The target is a polymerase beta nucleotidyltransferase domain-containing protein from Bacillota.

Target sequence: MIQQKHIIKCNLSDAIIRDMEAIAKRYPIRKIVLFGSRARGDNRINSDIDIAIYTFSDFDCNNEGGFVSEIEDINTLLKFDIVFMNDVNDSKLISNINRDGVVIYERL

Starting nanobody: EVQLVESGGGVVQPGGSLRLSCAASGFSLRYSKLYWYRQAAGIERELIASITSSGKSAYVDSVKGRFTISRDNSENTMYLQMNSLRAEDTGLYYCASQYYTSGGGVFVRYEYWGQGTLVTVSS

A model of the two together, with the target as the first chain:
């Protein structure tokens, strides 16, 4: 499946997006969705980078630790807020991501 | 028990230099992204520098070229070398560490903060 891209107002640099994509390709990551203020476009300059991570079923705790470590190694002043969605049942969070989220990486 | 302790603050003349240290205990800095913040009286705390676990550094424009963040994992310590100090650099300097707990698909992001060390730049 070809990954879809939208030209929308997304207050996150292309360099950070490319780094996240490169990392995600090395792990069983199905999708990464930007949410929160940067996805809505109403963030402050120093706002966190809120990302929701959807994984394939073979994603384990070793993958989780490695993936988080590589995301945290991206060269930026900004802080990441990383949520793994496969085990999350917070209906308000899920609704917010569905409403406002911007897909930045997706694999078939 | 996790602690971060800053040291090295003091009074210095404009154009002078200081080196701040941030020593960690109760956890290893090796896997943490580390930050320096500063706070002048009456204003919000400002993030000024960060260094990743692999040693990649980033700075706000106001300190770029004058300040250097570094880490020494063997000493479990982070540093901020501050050169060409200006009056507007006066403030309380904090180190901070970000760590995620792993497992189970729900992360808790821990932020640990030091108590701050005062830097005063005055003629």
């Amino acid at each position: 499946m070809i990954q879809q891209k939208h030209i929308i107002k997304c207050n996150l640099s292309d360099a950070i997006i490319r780094d996240m994509e490169a990392i995600a390709k090395r792990y069983p990551i199905r999708k990464i969705v930007l949410f929160g203020s940067r996805a809505r476009g109403d963030n402050r300059i120093n706002s966190d980078i809120d990302i929701a991570i959807y994984t394939f079923s073979d994603f384990d705790c070793n993958n989780e630790g490695g993936f988080v470590s590589e995301i945290e190694d991206i060269n930026t002043l900004l802080k990441f807020d990383i949520v793994f969605m496969n085990d999350v049942n917070d209906s308000k969070l899920i609704s917010n991501i569905n409403r406002d989220g911007v897909v930045i990486y997706e694999r078939l | 028990e996790v602690q971060l302790v800053e040291s090295g603050g003091g009074v210095v003349q404009p154009g002078g230099s200081l080196r701040l240290s941030c020593a960690a205990s109760g956890f290893s800095l090796r896997y943490s992204k580390l930050y320096w913040y500063r706070q002048a009286a009456g204003i919000e705390r400002e993030l000024i520098a960060s260094i990743t676990s692999s040693g990649k550094s980033a700075y706000v424009d106001s300190v770029k070229g004058r300040f250097t963040i570094s880490r020494d994992n063997s000493e479990n310590t982070m540093y901020l070398q501050m050169n060409s100090l200006r009056a507007e650099d006066t403030g309380l300097y904090y180190c901070a560490s970000q760590y995620y707990t792993s497992g189970g698909g729900v992360f808790v992001r821990y932020e640990y903060w030091g108590q701050g060390t005062l830097v005063t730049v005055s003629s």

Every structure and every effect on binding here is a computational prediction, and none has been measured.

## Trial 1: S50->Y/G103->N

So, S50->Y/G103->N versus the starting design, our first template: the variant is predicted to bind more weakly. The binder's S50, in CDR2, hydrogen-bonds to the backbone of target T76 and rests against target L77, while G103 in CDR3 has no lasting contact. The variant cannot be placed reliably. Tyrosine may crowd the target loop, though either edit could be responsible.

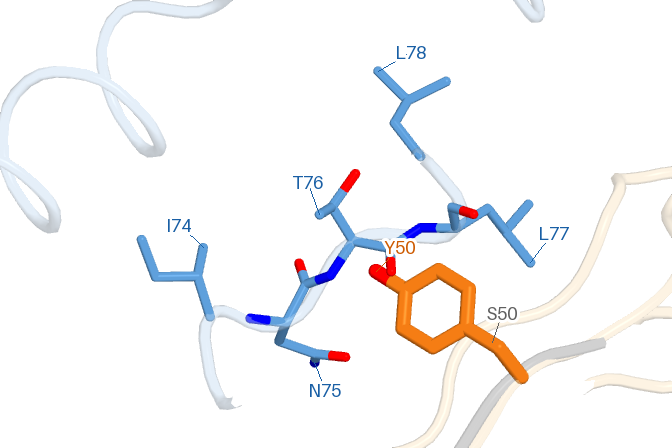
S50->Y overlaid on the template's pose near target T76 and L77, with the old side chain gray, the new one orange and target residues blue. Here and below, any dashes link polar atoms that lie close in one sampled model; the description keeps to bonds found in a majority of the models.

## Trial 2: S50->D

Put simply, S50->D is expected to make this binder stick far less tightly. The serine's contacts with target T76 and L77 give way to an uncertain binding mode. Aspartate is only modestly larger, so the likely problem is chemical: it replaces a neutral hydroxyl with a charge, which is costly to shield from water beside a leucine.

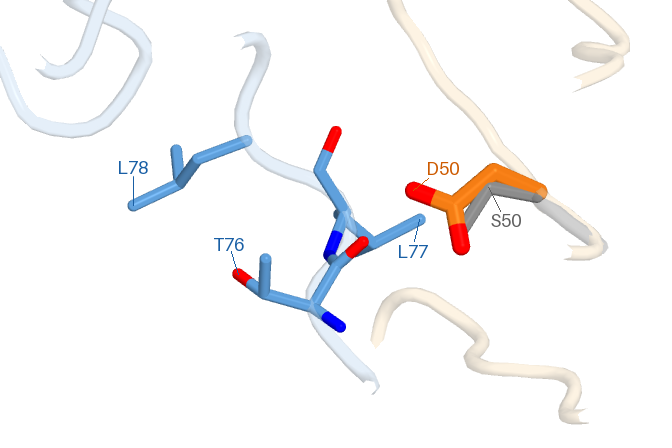
S50->D superimposed on the template's pose, with target T76, L77 and L78.

## Trial 3: E111->K

If the binder takes on E111->K, its engagement with the target will likely be severely impaired. In the template, E111 of CDR3 forms a salt bridge with target K79. No trustworthy complex emerges for the variant, but putting a lysine opposite a lysine presumably turns attraction into repulsion.

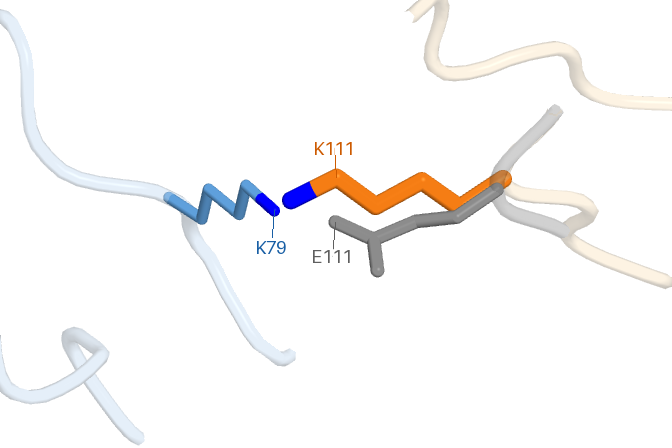
E111->K overlaid on the template's pose beside target K79.

## Trial 4: Q98->Y

Modelling Q98->Y suggests essentially unchanged binding, so the template keeps its glutamine. Both side chains at this CDR3 position lie against target K79, but with tyrosine the binder's E111 loses its salt bridge to that lysine. A ring offers the lysine's hydrocarbon stem a broader surface, which may roughly offset the lost charge pair.

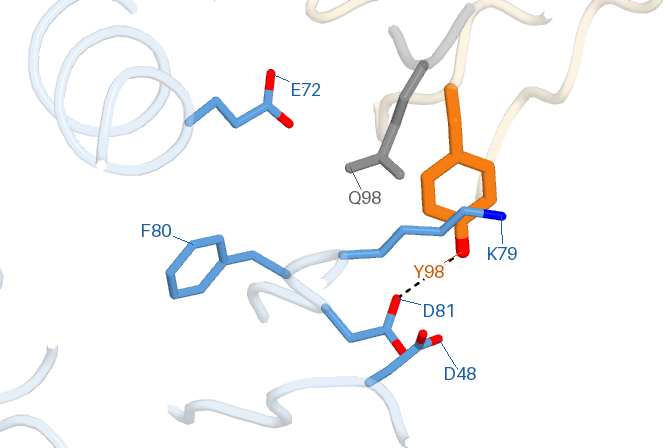
Q98->Y with target K79, F80 and D81 among the surrounding residues.

## Trial 5: K33->V/A58->L

The K33->V/A58->L variant is predicted to bind less avidly than the template. K33 in CDR1 hydrogen-bonds to the backbone of target T76 and L78, and framework A58 sits against target L77. Valine's side chain cannot make such bonds, and leucine needs more room than alanine. With the variant's placement in doubt, the two effects cannot be separated.

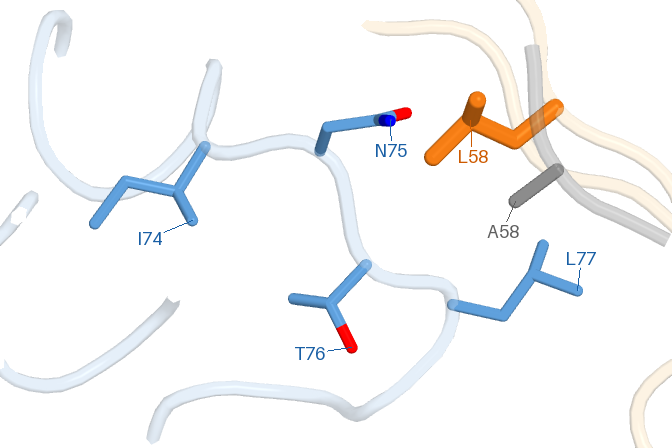
A58->L beside the target stretch from I74 to L77.

## Trial 6: K33->V/A58->D

K33->V/A58->D against the template: the computed binding is much weaker. The same binder contacts with target T76, L77 and L78 are at stake, and again the complex is unresolved. This variant differs from the previous one only at binder position 58, so the larger drop suggests that the greasy target L77 tolerates a charged neighbor less well than a hydrophobic one.

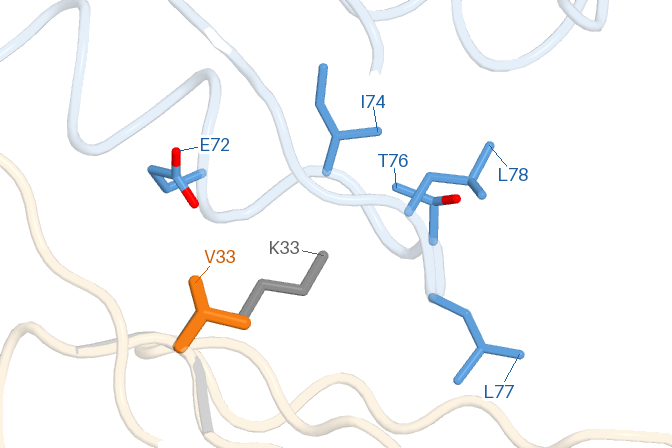
K33->V superimposed on the template's pose near target T76, L77 and L78.

## Trial 7: S54->F/G103->R

In short, S54->F/G103->R greatly loosens the predicted hold on the target. S54 in CDR2 hydrogen-bonds to target D73 through both backbone and side chain, whereas binder G103 has no regular partner. The variant finds no convincing fit. Replacing a hydroxyl with a nonpolar ring beside a carboxylate is a plausible cause, although the arginine may contribute.

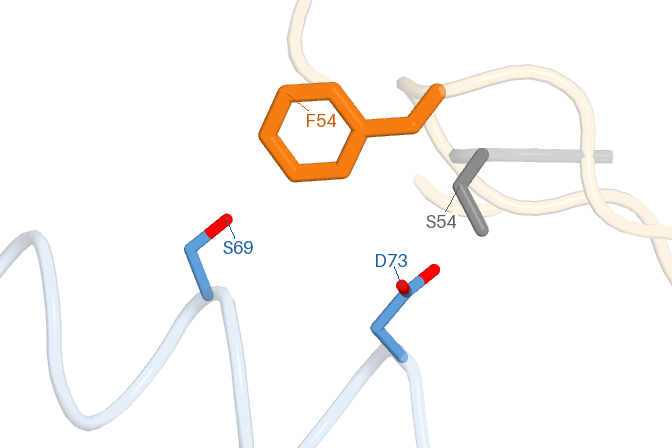
S54->F with target S69 and D73.

## Trial 8: Y35->E/S57->D

With Y35->E/S57->D, engagement is expected to suffer badly. Y35 in CDR1 leans on target K79, and S57 in CDR2 only grazes target N75. You might picture the glutamate pairing with that lysine, but there is no dependable geometry to support it. Lost aromatic packing, the added acids, or both could explain the drop.

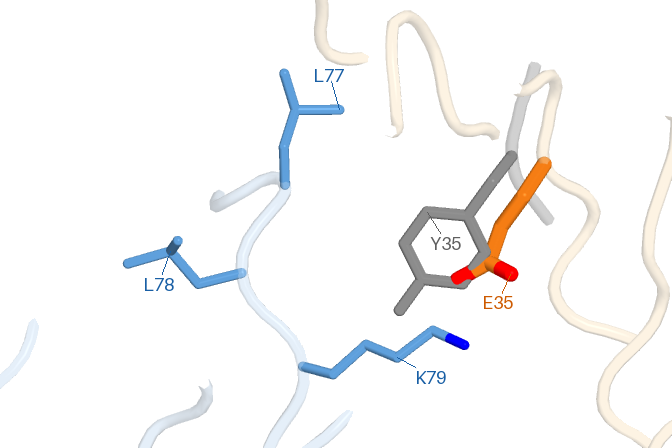
Y35->E near target L77, L78 and K79.

## Trial 9: G105->I

The calculation for G105->I points to poorer binding. This CDR3 glycine just brushes target E64 and D87, and the isoleucine's contacts are too uncertain to read. Such light contact explains little. Perhaps the loop needs glycine's backbone freedom, or has no room for a branched side chain.

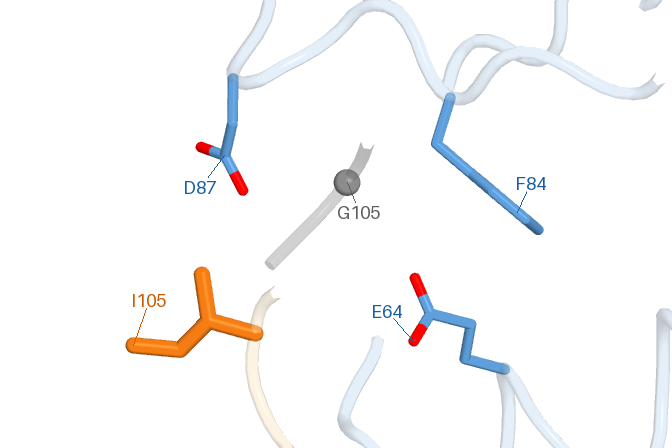
G105->I overlaid on the template's pose, with target E64, F84 and D87.

## Trial 10: R109->E

The R109->E variant is predicted to bind about as well as the template and is not kept. R109 in CDR3 makes a salt bridge with target D48 and a hydrogen bond to the backbone of target F80. Glutamate gives these up and sits near the like charge of target D81.

Elsewhere, binder S50 and Q98 gain hydrogen bonds to the target backbone at L77 and F80 respectively, while framework Y37 loses its bond to target K79. The gains and losses appear to cancel.

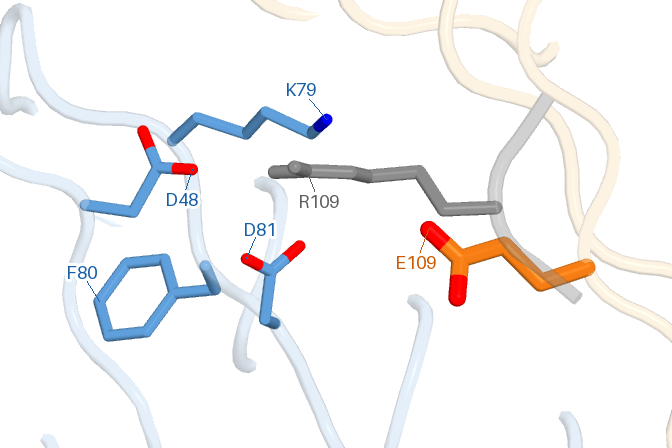
R109->E among target D48, K79, F80 and D81.

## Trial 11: Y100->K

So, Y100->K versus the template: the modelled binding is weaker. Y100 in CDR3 lies across target V68 and E72 and hydrogen-bonds to the backbone of target F80. The variant has no well-defined docking. Lysine could in principle pair with target E72, but probably cannot replace the ring's broad contact with the helix.

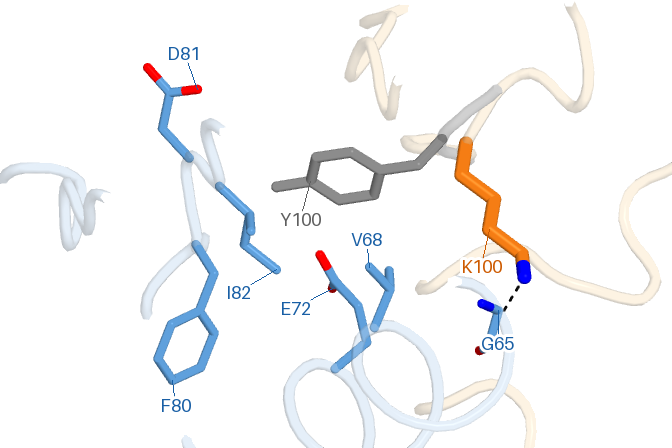
Y100->K with target V68, E72, F80 and I82.

## Trial 12: S57->T

Put simply, S57->T is predicted to make the binder stick less tightly. The CDR2 serine makes only glancing contact with target N75, and the threonine variant cannot be positioned with confidence. The contacts do not explain why an extra methyl group should matter.

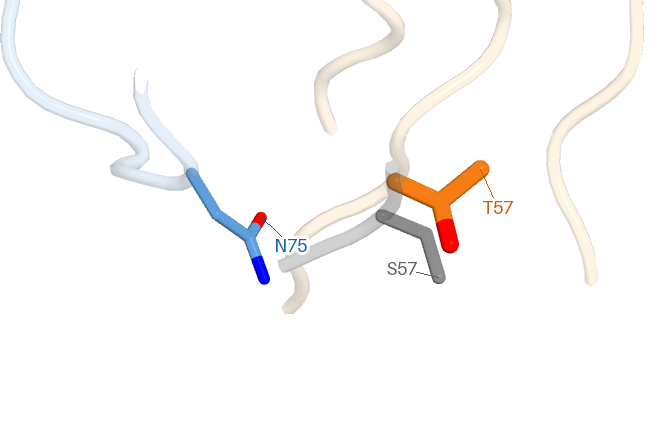
S57->T next to target N75.

## Trial 13: T52->L/R109->F

Give the binder T52->L/R109->F and its predicted engagement falls sharply. T52 in CDR2 both touches and hydrogen-bonds to target D73, while binder R109 reaches target D48 and the F80 backbone. Neither nonpolar replacement can supply that side-chain chemistry, and the new arrangement is unclear. Trial 10 shows that the arginine is replaceable, which casts suspicion on T52->L, but phenylalanine need not behave like glutamate.

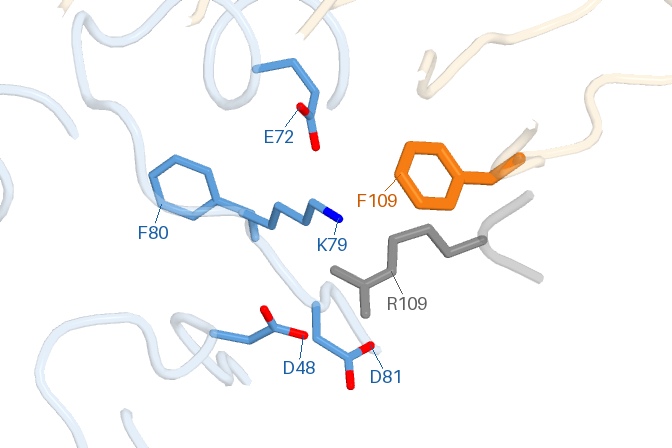
R109->F superimposed on the template's pose near target D48, K79, F80 and D81.

## Trial 14: S50->L/K56->Y

Modelling S50->L/K56->Y suggests much poorer binding. K56 in CDR2 forms a salt bridge with target D73, hydrogen-bonds to its backbone and lies along it and target N75. Tyrosine removes that positive charge, while leucine removes the binder S50 hydroxyl that meets the target T76 backbone. No reliable complex results, and either loss could matter.

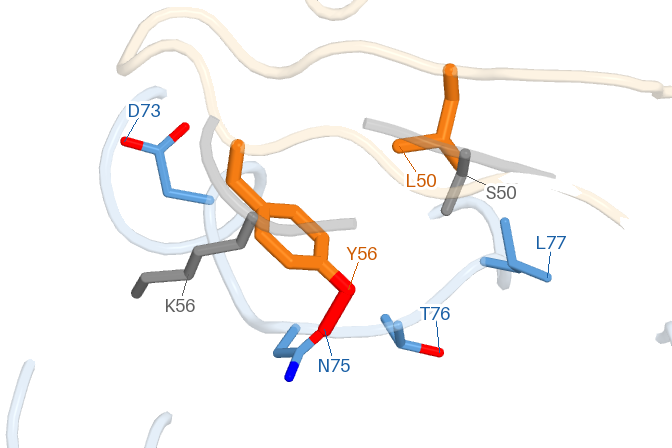
K56->Y and S50->L with target D73, N75, T76 and L77.

## Trial 15: S53->A

The S53->A variant is expected to bind more avidly than the template, and it becomes the new template. Serine and alanine alike only skim target D73, so direct contacts do not account for the gain. Alanine might favor a CDR2 shape that presents the neighboring binder residues T52 and S54 to that aspartate.

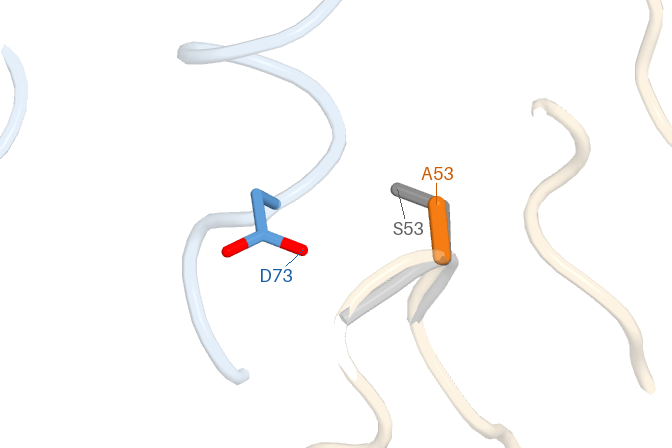
S53->A beside target D73.

## Trial 16: V106->P/R109->E

V106->P/R109->E versus the template: the variant is predicted to bind far more tightly, and both edits are carried forward with S53->A. In CDR3, position 106 has no persistent target contact before or after. Position 109 trades its salt bridge with target D48 for one with target K79, despite lying near the like-charged target D81. Binder S50 gains a hydrogen bond to the target L77 backbone, and binder Y37 loses its bond to target K79.

R109->E alone is neutral in trial 10, where this new bridge is absent. Proline may stiffen the loop and help aim the glutamate, but S53->A is now present too, so no single edit can take the credit.

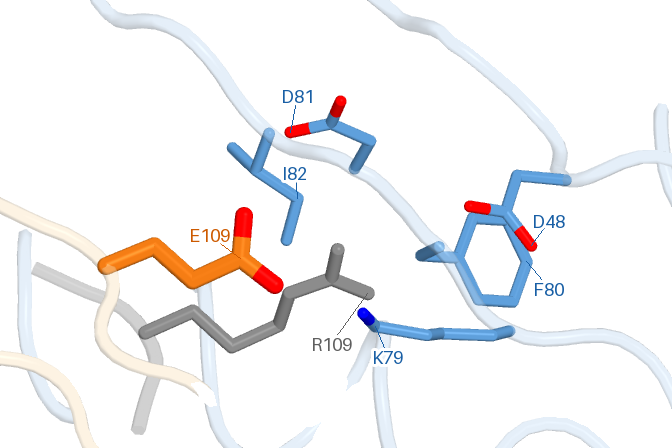
R109->E with target D48, K79, F80, D81 and I82.

## Trial 17: K33->E/P106->L

If the binder takes on K33->E/P106->L, its engagement is expected to be heavily impaired. Binder K33 donates hydrogen bonds to the target backbone at T76 and L78, which a glutamate side chain cannot do. Binder P106 has no stable target contact, but replacing it may relax CDR3. The variant's orientation is uncertain, and the blame could lie with either edit.

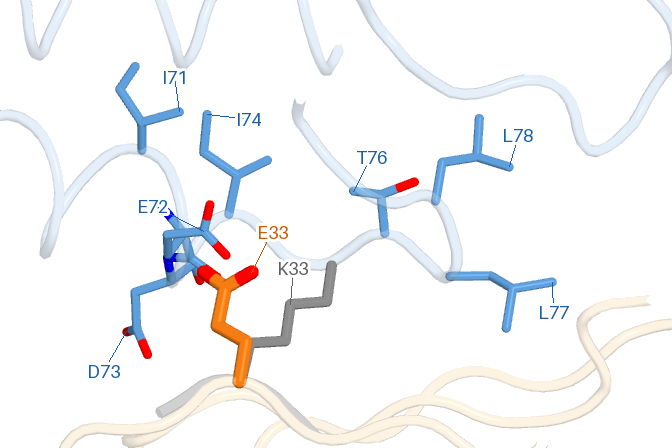
K33->E overlaid on the template's pose near target E72, D73, T76 and L78.

## Trial 18: Q98->Y

Modelling Q98->Y on the current template suggests better binding, and the edit is kept. Tyrosine stays against target K79 but gives up the glutamine's hydrogen bond to the target F80 backbone, and binder E111 again loses its salt bridge to the lysine. Unlike in trial 4, binder E109 now pairs with that lysine, which may make the loss affordable and let the ring's packing pay off.

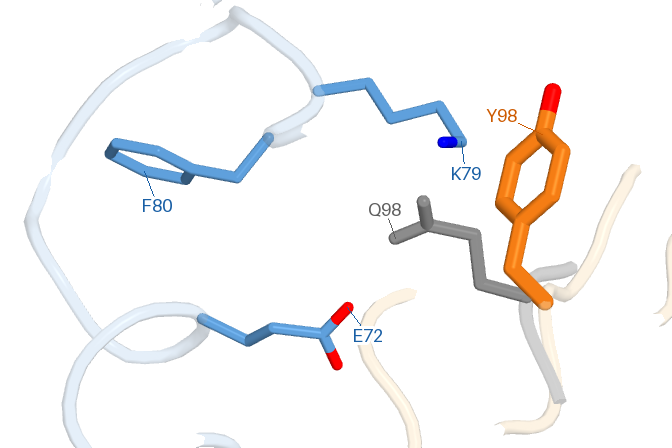
Q98->Y with target E72, K79 and F80.

## The overall best and what the target wants

The top-ranked design carries S53->A/Q98->Y/V106->P/R109->E and is predicted to bind far better than the start, with a confidently modelled interface.

Final sequence: EVQLVESGGGVVQPGGSLRLSCAASGFSLRYSKLYWYRQAAGIERELIASITASGKSAYVDSVKGRFTISRDNSENTMYLQMNSLRAEDTGLYYCASYYYTSGGGPFVEYEYWGQGTLVTVSS

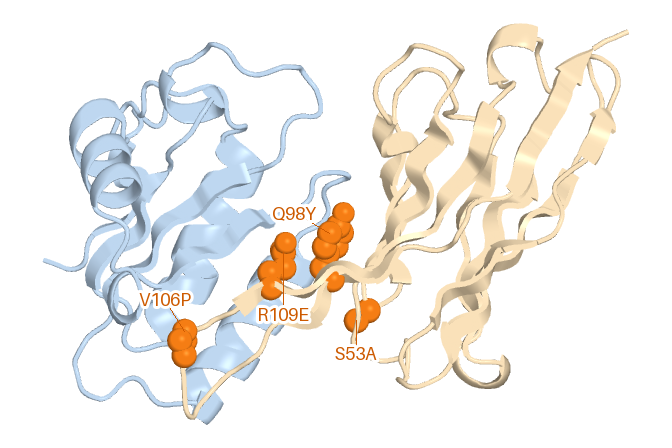
The whole final complex, with the target pale blue, the binder pale orange and the side chains that differ from the start as orange spheres.

The predictions favor a polar grip on the target stretch from D73 to L78. Binder T52, S54 and K56 offer hydroxyls and a positive charge to target D73, while binder K33 and the small, neutral S50 hydrogen-bond to the loop's backbone. Target L77 is met by the nonpolar framework residues L47 and A58.

Around target K79, they favor aromatic rings at binder positions 35 and 98 together with an acidic partner, here binder E109. Binder Y100 and F107 provide further rings to cover target V68, I82 and F84. Positions with little direct contact also seem to count: the best binder has alanine at 53, serine at 57, glycine at 105 and, in combination with E109, proline at 106.

The predictions argue against aspartate at binder position 50 or 58, lysine at 100 or 111, and isoleucine at 105. On the less direct evidence of paired edits, they also disfavor replacing binder K33 or trading the polar side chains around target D73 for bulky hydrophobic ones.